# Shaping a minibinder for a helical patch on MazG

The binder covers a mostly helical surface on the putative catalytic core domain of a bacterial MazG NTP pyrophosphohydrolase, where nonpolar side chains lie among polar and positively charged ones.

Target sequence: MNSFDEVVDDRIEKIRSVLQKKAVEYSGNGDRFHNFNVAARIVGSTPEKALQGMMLKHLVSVFDLVEWAQTGDERLSEPMIDEKIGDLINYLILLEAMLKQRVSTNET

Starting binder, 71 residues: DIKAFVKSFSASNSRYAILVLLEERFAGKISIKEAIDILKEVYEGQYSERYDYAIDVLEELLAEEEAEEAQ

All structures and outcomes here come from computational structure prediction, and none has been tested experimentally. Each variant is built on and compared with the parent sequence, meaning the best design so far. Replacements always refer to the binder.

## 1. What does L22N do?

It is expected to reduce affinity. In the binder's second helix, L22 rests against target A39 and I42. The variant cannot be placed reliably, but polar asparagine is probably a poor match for these nonpolar neighbours.

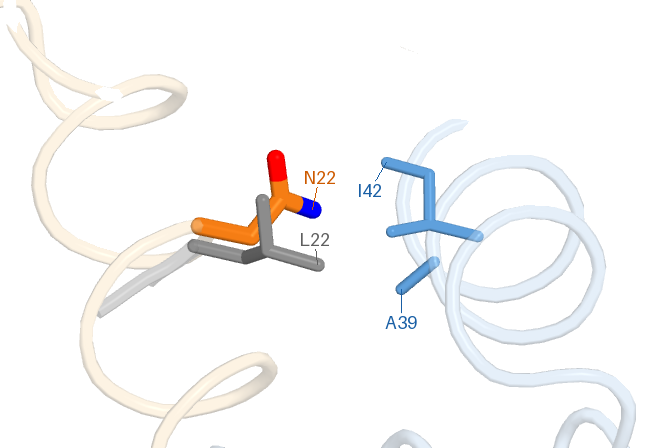
L22N beside target A39 and I42, with the old side chain gray, the new one orange and target residues blue. These views use one predicted model apiece and draw its polar contacts as dashes; the text follows the consensus of the predictions, so the two can differ.

## 2. How does E23S fare?

Predicted affinity stays about the same, so the parent sequence stands. Binder E23, in helix 2, forms a salt bridge with target K57 and hydrogen bonds with H58 and Y91. Serine retains only the Y91 bond of these, and a few contacts elsewhere disappear. A new hydrogen bond to the backbone of target M54 may compensate.

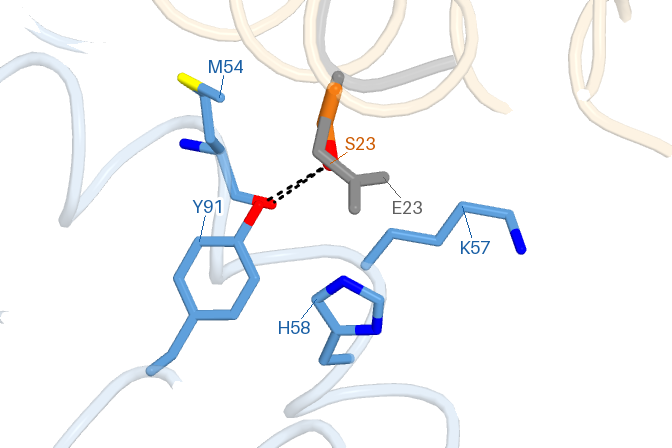
E23S with target M54, K57, H58 and Y91.

## 3. What follows from R15L?

Little change in affinity is expected, and the replacement is set aside. Arginine and leucine both lean on target V43 from helix 2, suggesting that this contact needs no positive charge.

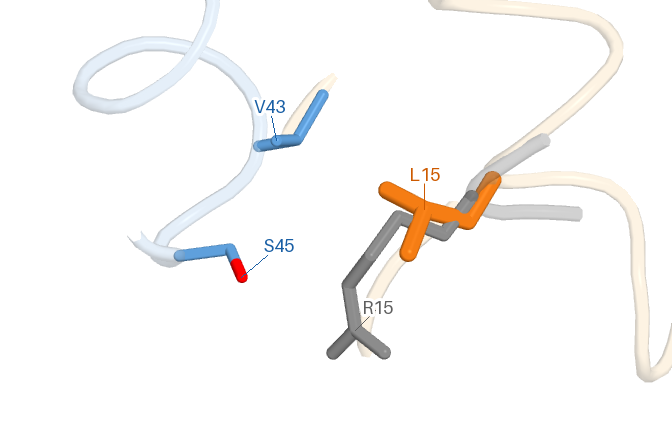
R15L near target V43 and S45.

## 4. What happens with Y16W?

Affinity is predicted to hold roughly level, and tyrosine stays. In helix 2, binder Y16 covers target G53 and L56. Tryptophan might offer similar aromatic cover, but the variant's placement is too uncertain to tell.

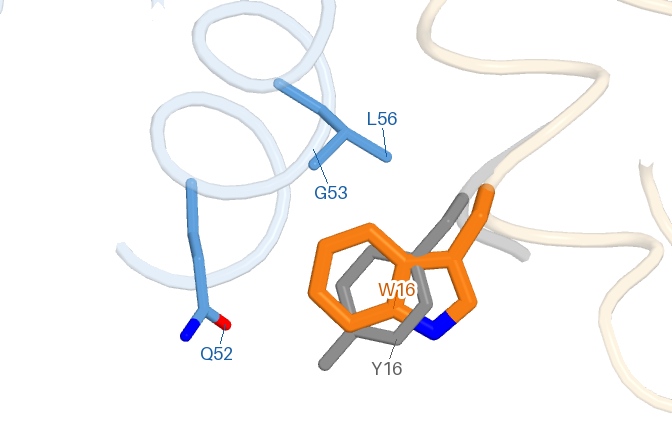
Y16W alongside target Q52, G53 and L56.

## 5. How does E23I/Y53R compare?

This pair is expected to reduce affinity. Isoleucine cannot reproduce binder E23's polar bonds to target K57, H58 and Y91. In helix 4, arginine replaces a tyrosine that touches target I42 and hydrogen-bonds to the R41 backbone. No dependable model of the complex emerges, and either replacement could be responsible.

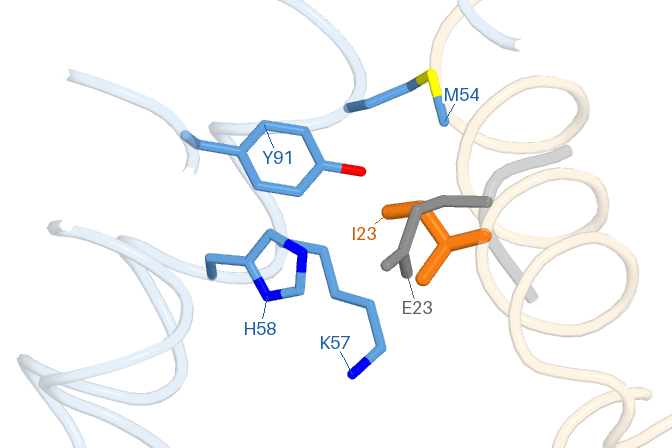
E23I among target M54, K57, H58 and Y91.

## 6. What is the effect of F5Y?

The replacement is expected to enhance affinity, and this variant becomes the parent sequence. It adds a hydroxyl to a ring in binder helix 1. Neither ring makes a consistent contact with the target here, so the contacts leave the gain unexplained.

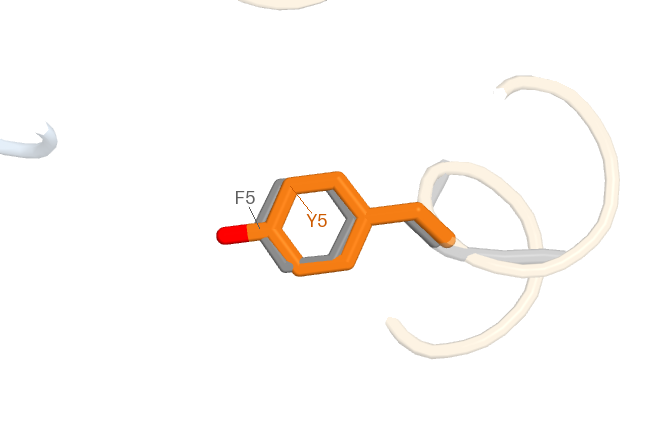
F5Y, with the old binder laid onto the new pose and no target residue close enough to draw.

## 7. What does R15L/L19G do?

Together, these helix 2 replacements are expected to enhance affinity, and both are carried forward. Binder L19 touches target V43, A50, G53 and M54, whereas glycine only grazes the last two. Meanwhile, binder L15 keeps the contact with target V43 and adds K49 and G53. In helix 4, binder Y53 reaches target V43 and G44, and binder A54 meets target I42.

Removing bulk may let the helices settle closer to the target. R15L alone is neutral in an earlier parent sequence, but L19G is never tested separately, so the gain belongs to the pair.

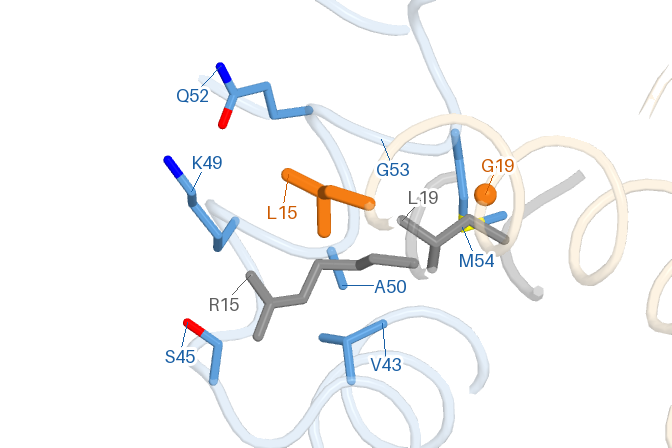
R15L/L19G with target residues including V43, K49, G53 and M54.

## 8. How does A54V/L58Y fare?

A large reduction in affinity is expected. Binder A54 and L58, in helix 4, both touch target I42. Enlarging both may crowd that side chain, although there is no trustworthy pose to confirm this.

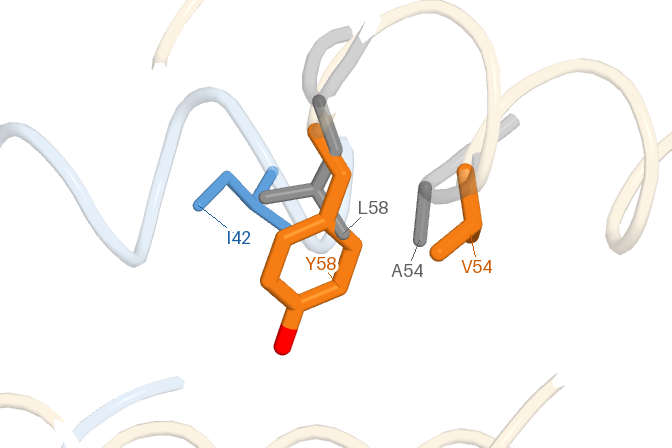
A54V/L58Y around target I42.

## 9. What comes of F9D/L22Y?

This variant is expected to reduce affinity sharply, and its position on the target is unresolved. Binder F9, in a loop, brushes target L56, while binder L22 sits against target A39 and I42. A charge near the first nonpolar spot, a bulky ring in the second, or both could be the cause.

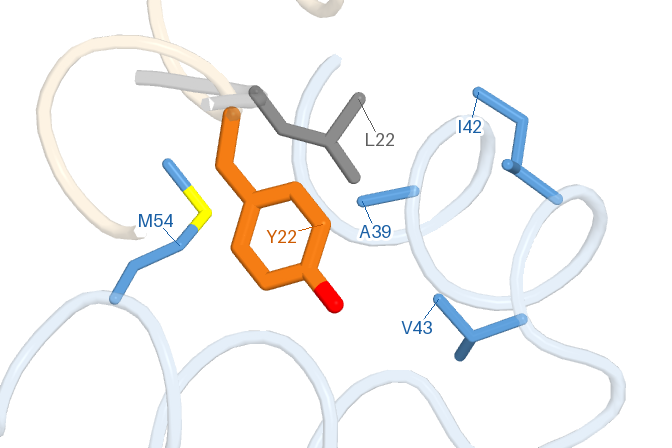
L22Y beside target A39, I42, V43 and M54.

## 10. What happens with V20G/E23D?

The pair is expected to enhance affinity greatly, giving a new parent sequence. At binder position 20 in helix 2, valine and glycine alike only skim target G53 and K57. Aspartate at 23 preserves the salt bridge to target K57 and the hydrogen bonds to H58 and Y91, and adds packing against M54 and K57.

Elsewhere, binder Y5 now lies against target K57 and hydrogen-bonds to its backbone, and binder Y16 bonds to target Q52. Binder Y53 loses contact with target I42 and V43. The shorter residues may allow a closer fit at the polar site, though their contributions cannot be separated.

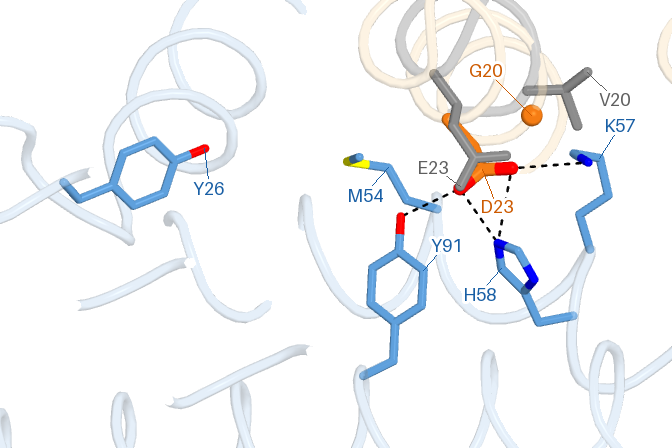
V20G/E23D with target Y26, M54, K57, H58 and Y91.

## 11. How does Y5F/E24Y compare?

Reduced affinity is expected. Phenylalanine at binder position 5 still touches target K57 but lacks the hydroxyl that bonds to its backbone. Tyrosine at 24, in helix 2, trades a salt bridge with K57 for packing, and binder D23 loses its bridge too. Stripping polar partners from this lysine plausibly explains the decline.

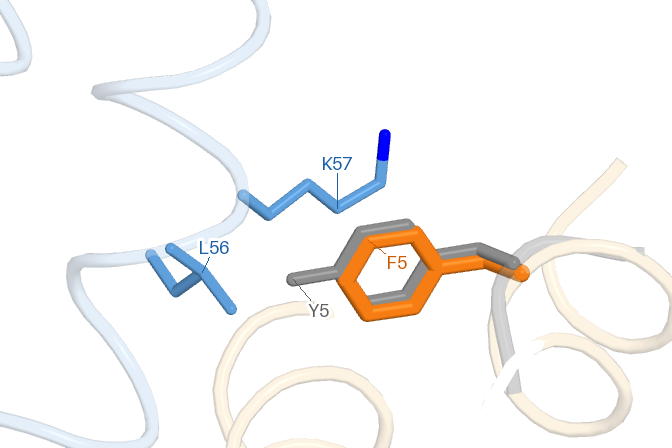
Y5F next to target L56 and K57.

## 12. What is the effect of D23M?

It is expected to reduce affinity substantially. Methionine still fits against target M54, K57 and H58, but the salt bridge to K57 and hydrogen bonds to H58 and Y91 vanish. Binder Y16 also loses its bond to target Q52. As a single replacement, this is good evidence that packing alone does not satisfy the site.

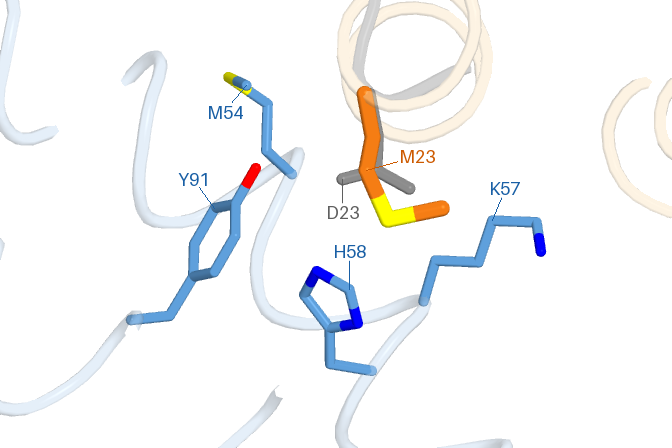
D23M facing target M54, K57, H58 and Y91.

## 13. What follows from G20M/D23G?

Predicted affinity falls steeply. Binder M20 gains packing against target K57 and a backbone hydrogen bond with G53, but binder G23 gives up aspartate's whole network and scarcely reaches target M54. Binder Y5 parts from target K57, and binder L15 from target G53. The missing polar bonds probably matter, as with D23M, and bulk at position 20 may add to the cost.

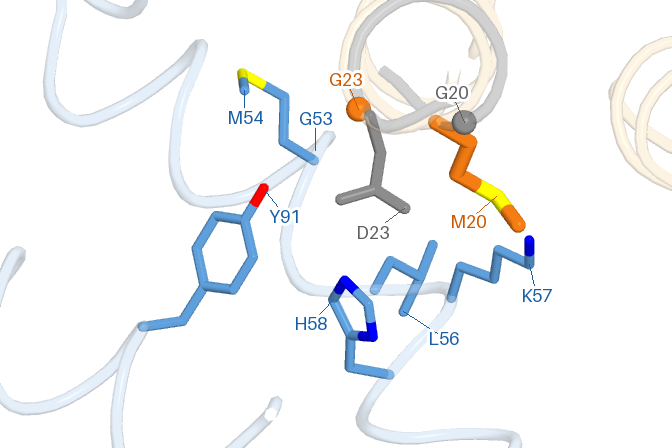
G20M/D23G with target G53, M54, L56, K57, H58 and Y91.

## 14. What does A54F do?

This replacement is expected to reduce affinity greatly. Alanine in binder helix 4 touches target I42, whereas phenylalanine meets V43 instead. Binder I18 and E24 gain packing against target I42 and K57, respectively, so the contacts alone do not explain the drop. The ring may be too large for a snug fit, which would agree with A54V/L58Y.

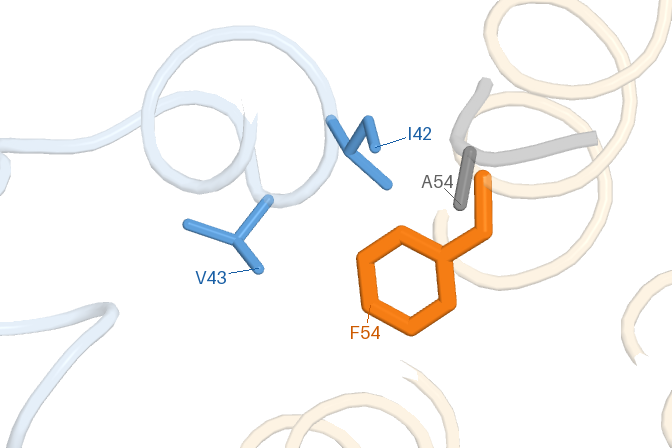
A54F near target I42 and V43.

## 15. How does E24D fare?

Expected affinity is essentially unchanged, and glutamate stays. Both acids form a salt bridge with target K57, suggesting that either length serves. Binder I2 gains contact with that lysine and the like-charged binder K29 is no longer close to it, with no evident net benefit.

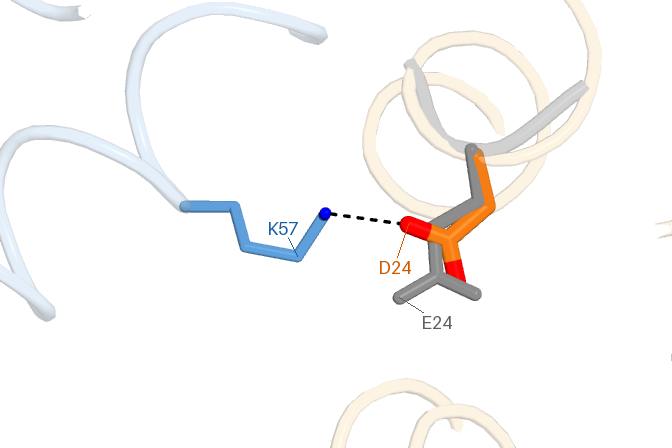
E24D beside target K57.

## 16. What comes of L15Q/F26N?

The two replacements are expected to reduce affinity by a wide margin. Binder L15 spans target V43, K49 and G53, while glutamine merely brushes G53. Further along helix 2, binder F26 covers target N35, V38, A39 and M54, while asparagine reaches only N35. Binder Y16 also loses its bond to target Q52, and binder L22 its contact with target M54. Lost nonpolar cover is the likely cause, though neither replacement is isolated.

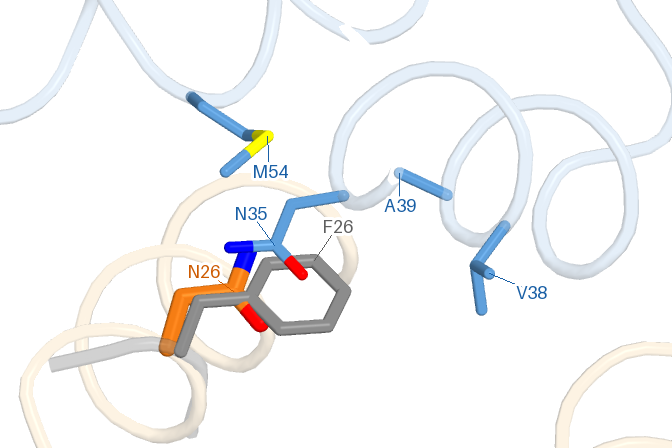
F26N with target N35, V38, A39 and M54.

## The resulting design

The best design is variant 10, which carries F5Y/R15L/L19G/V20G/E23D. Its interface is modelled with confidence, and its predicted affinity is far above that of the starting binder.

Final sequence: DIKAYVKSFSASNSLYAIGGLLDERFAGKISIKEAIDILKEVYEGQYSERYDYAIDVLEELLAEEEAEEAQ

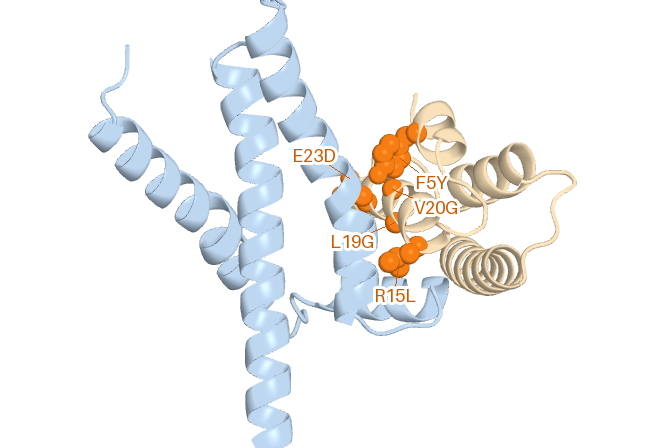
The whole final complex, with the target pale blue, the binder pale orange and side chains that differ from the start as orange spheres.

## What this target wants from a binder

The predictions favor nonpolar cover over target V38, A39, I42, V43 and M54. Binder L15, I18, L22 and F26 supply it from helix 2, and A54, V57, L58 and L61 from helix 4. The rings of binder F9 and Y16 cover target L56.

At target K57, H58 and Y91, they favor polar partners, especially aspartate at binder position 23, ideally paired with glycine at 20. Binder Y5 and an acid at 24 also engage target K57, while binder E60 pairs with target R41.

Small residues at binder positions 19, 20 and 54 suit the modelled fit, although each glycine is tested only in a pair. The predictions argue against adding bulk at 54, putting polar side chains in the nonpolar cover, and removing hydrogen bonding at 23.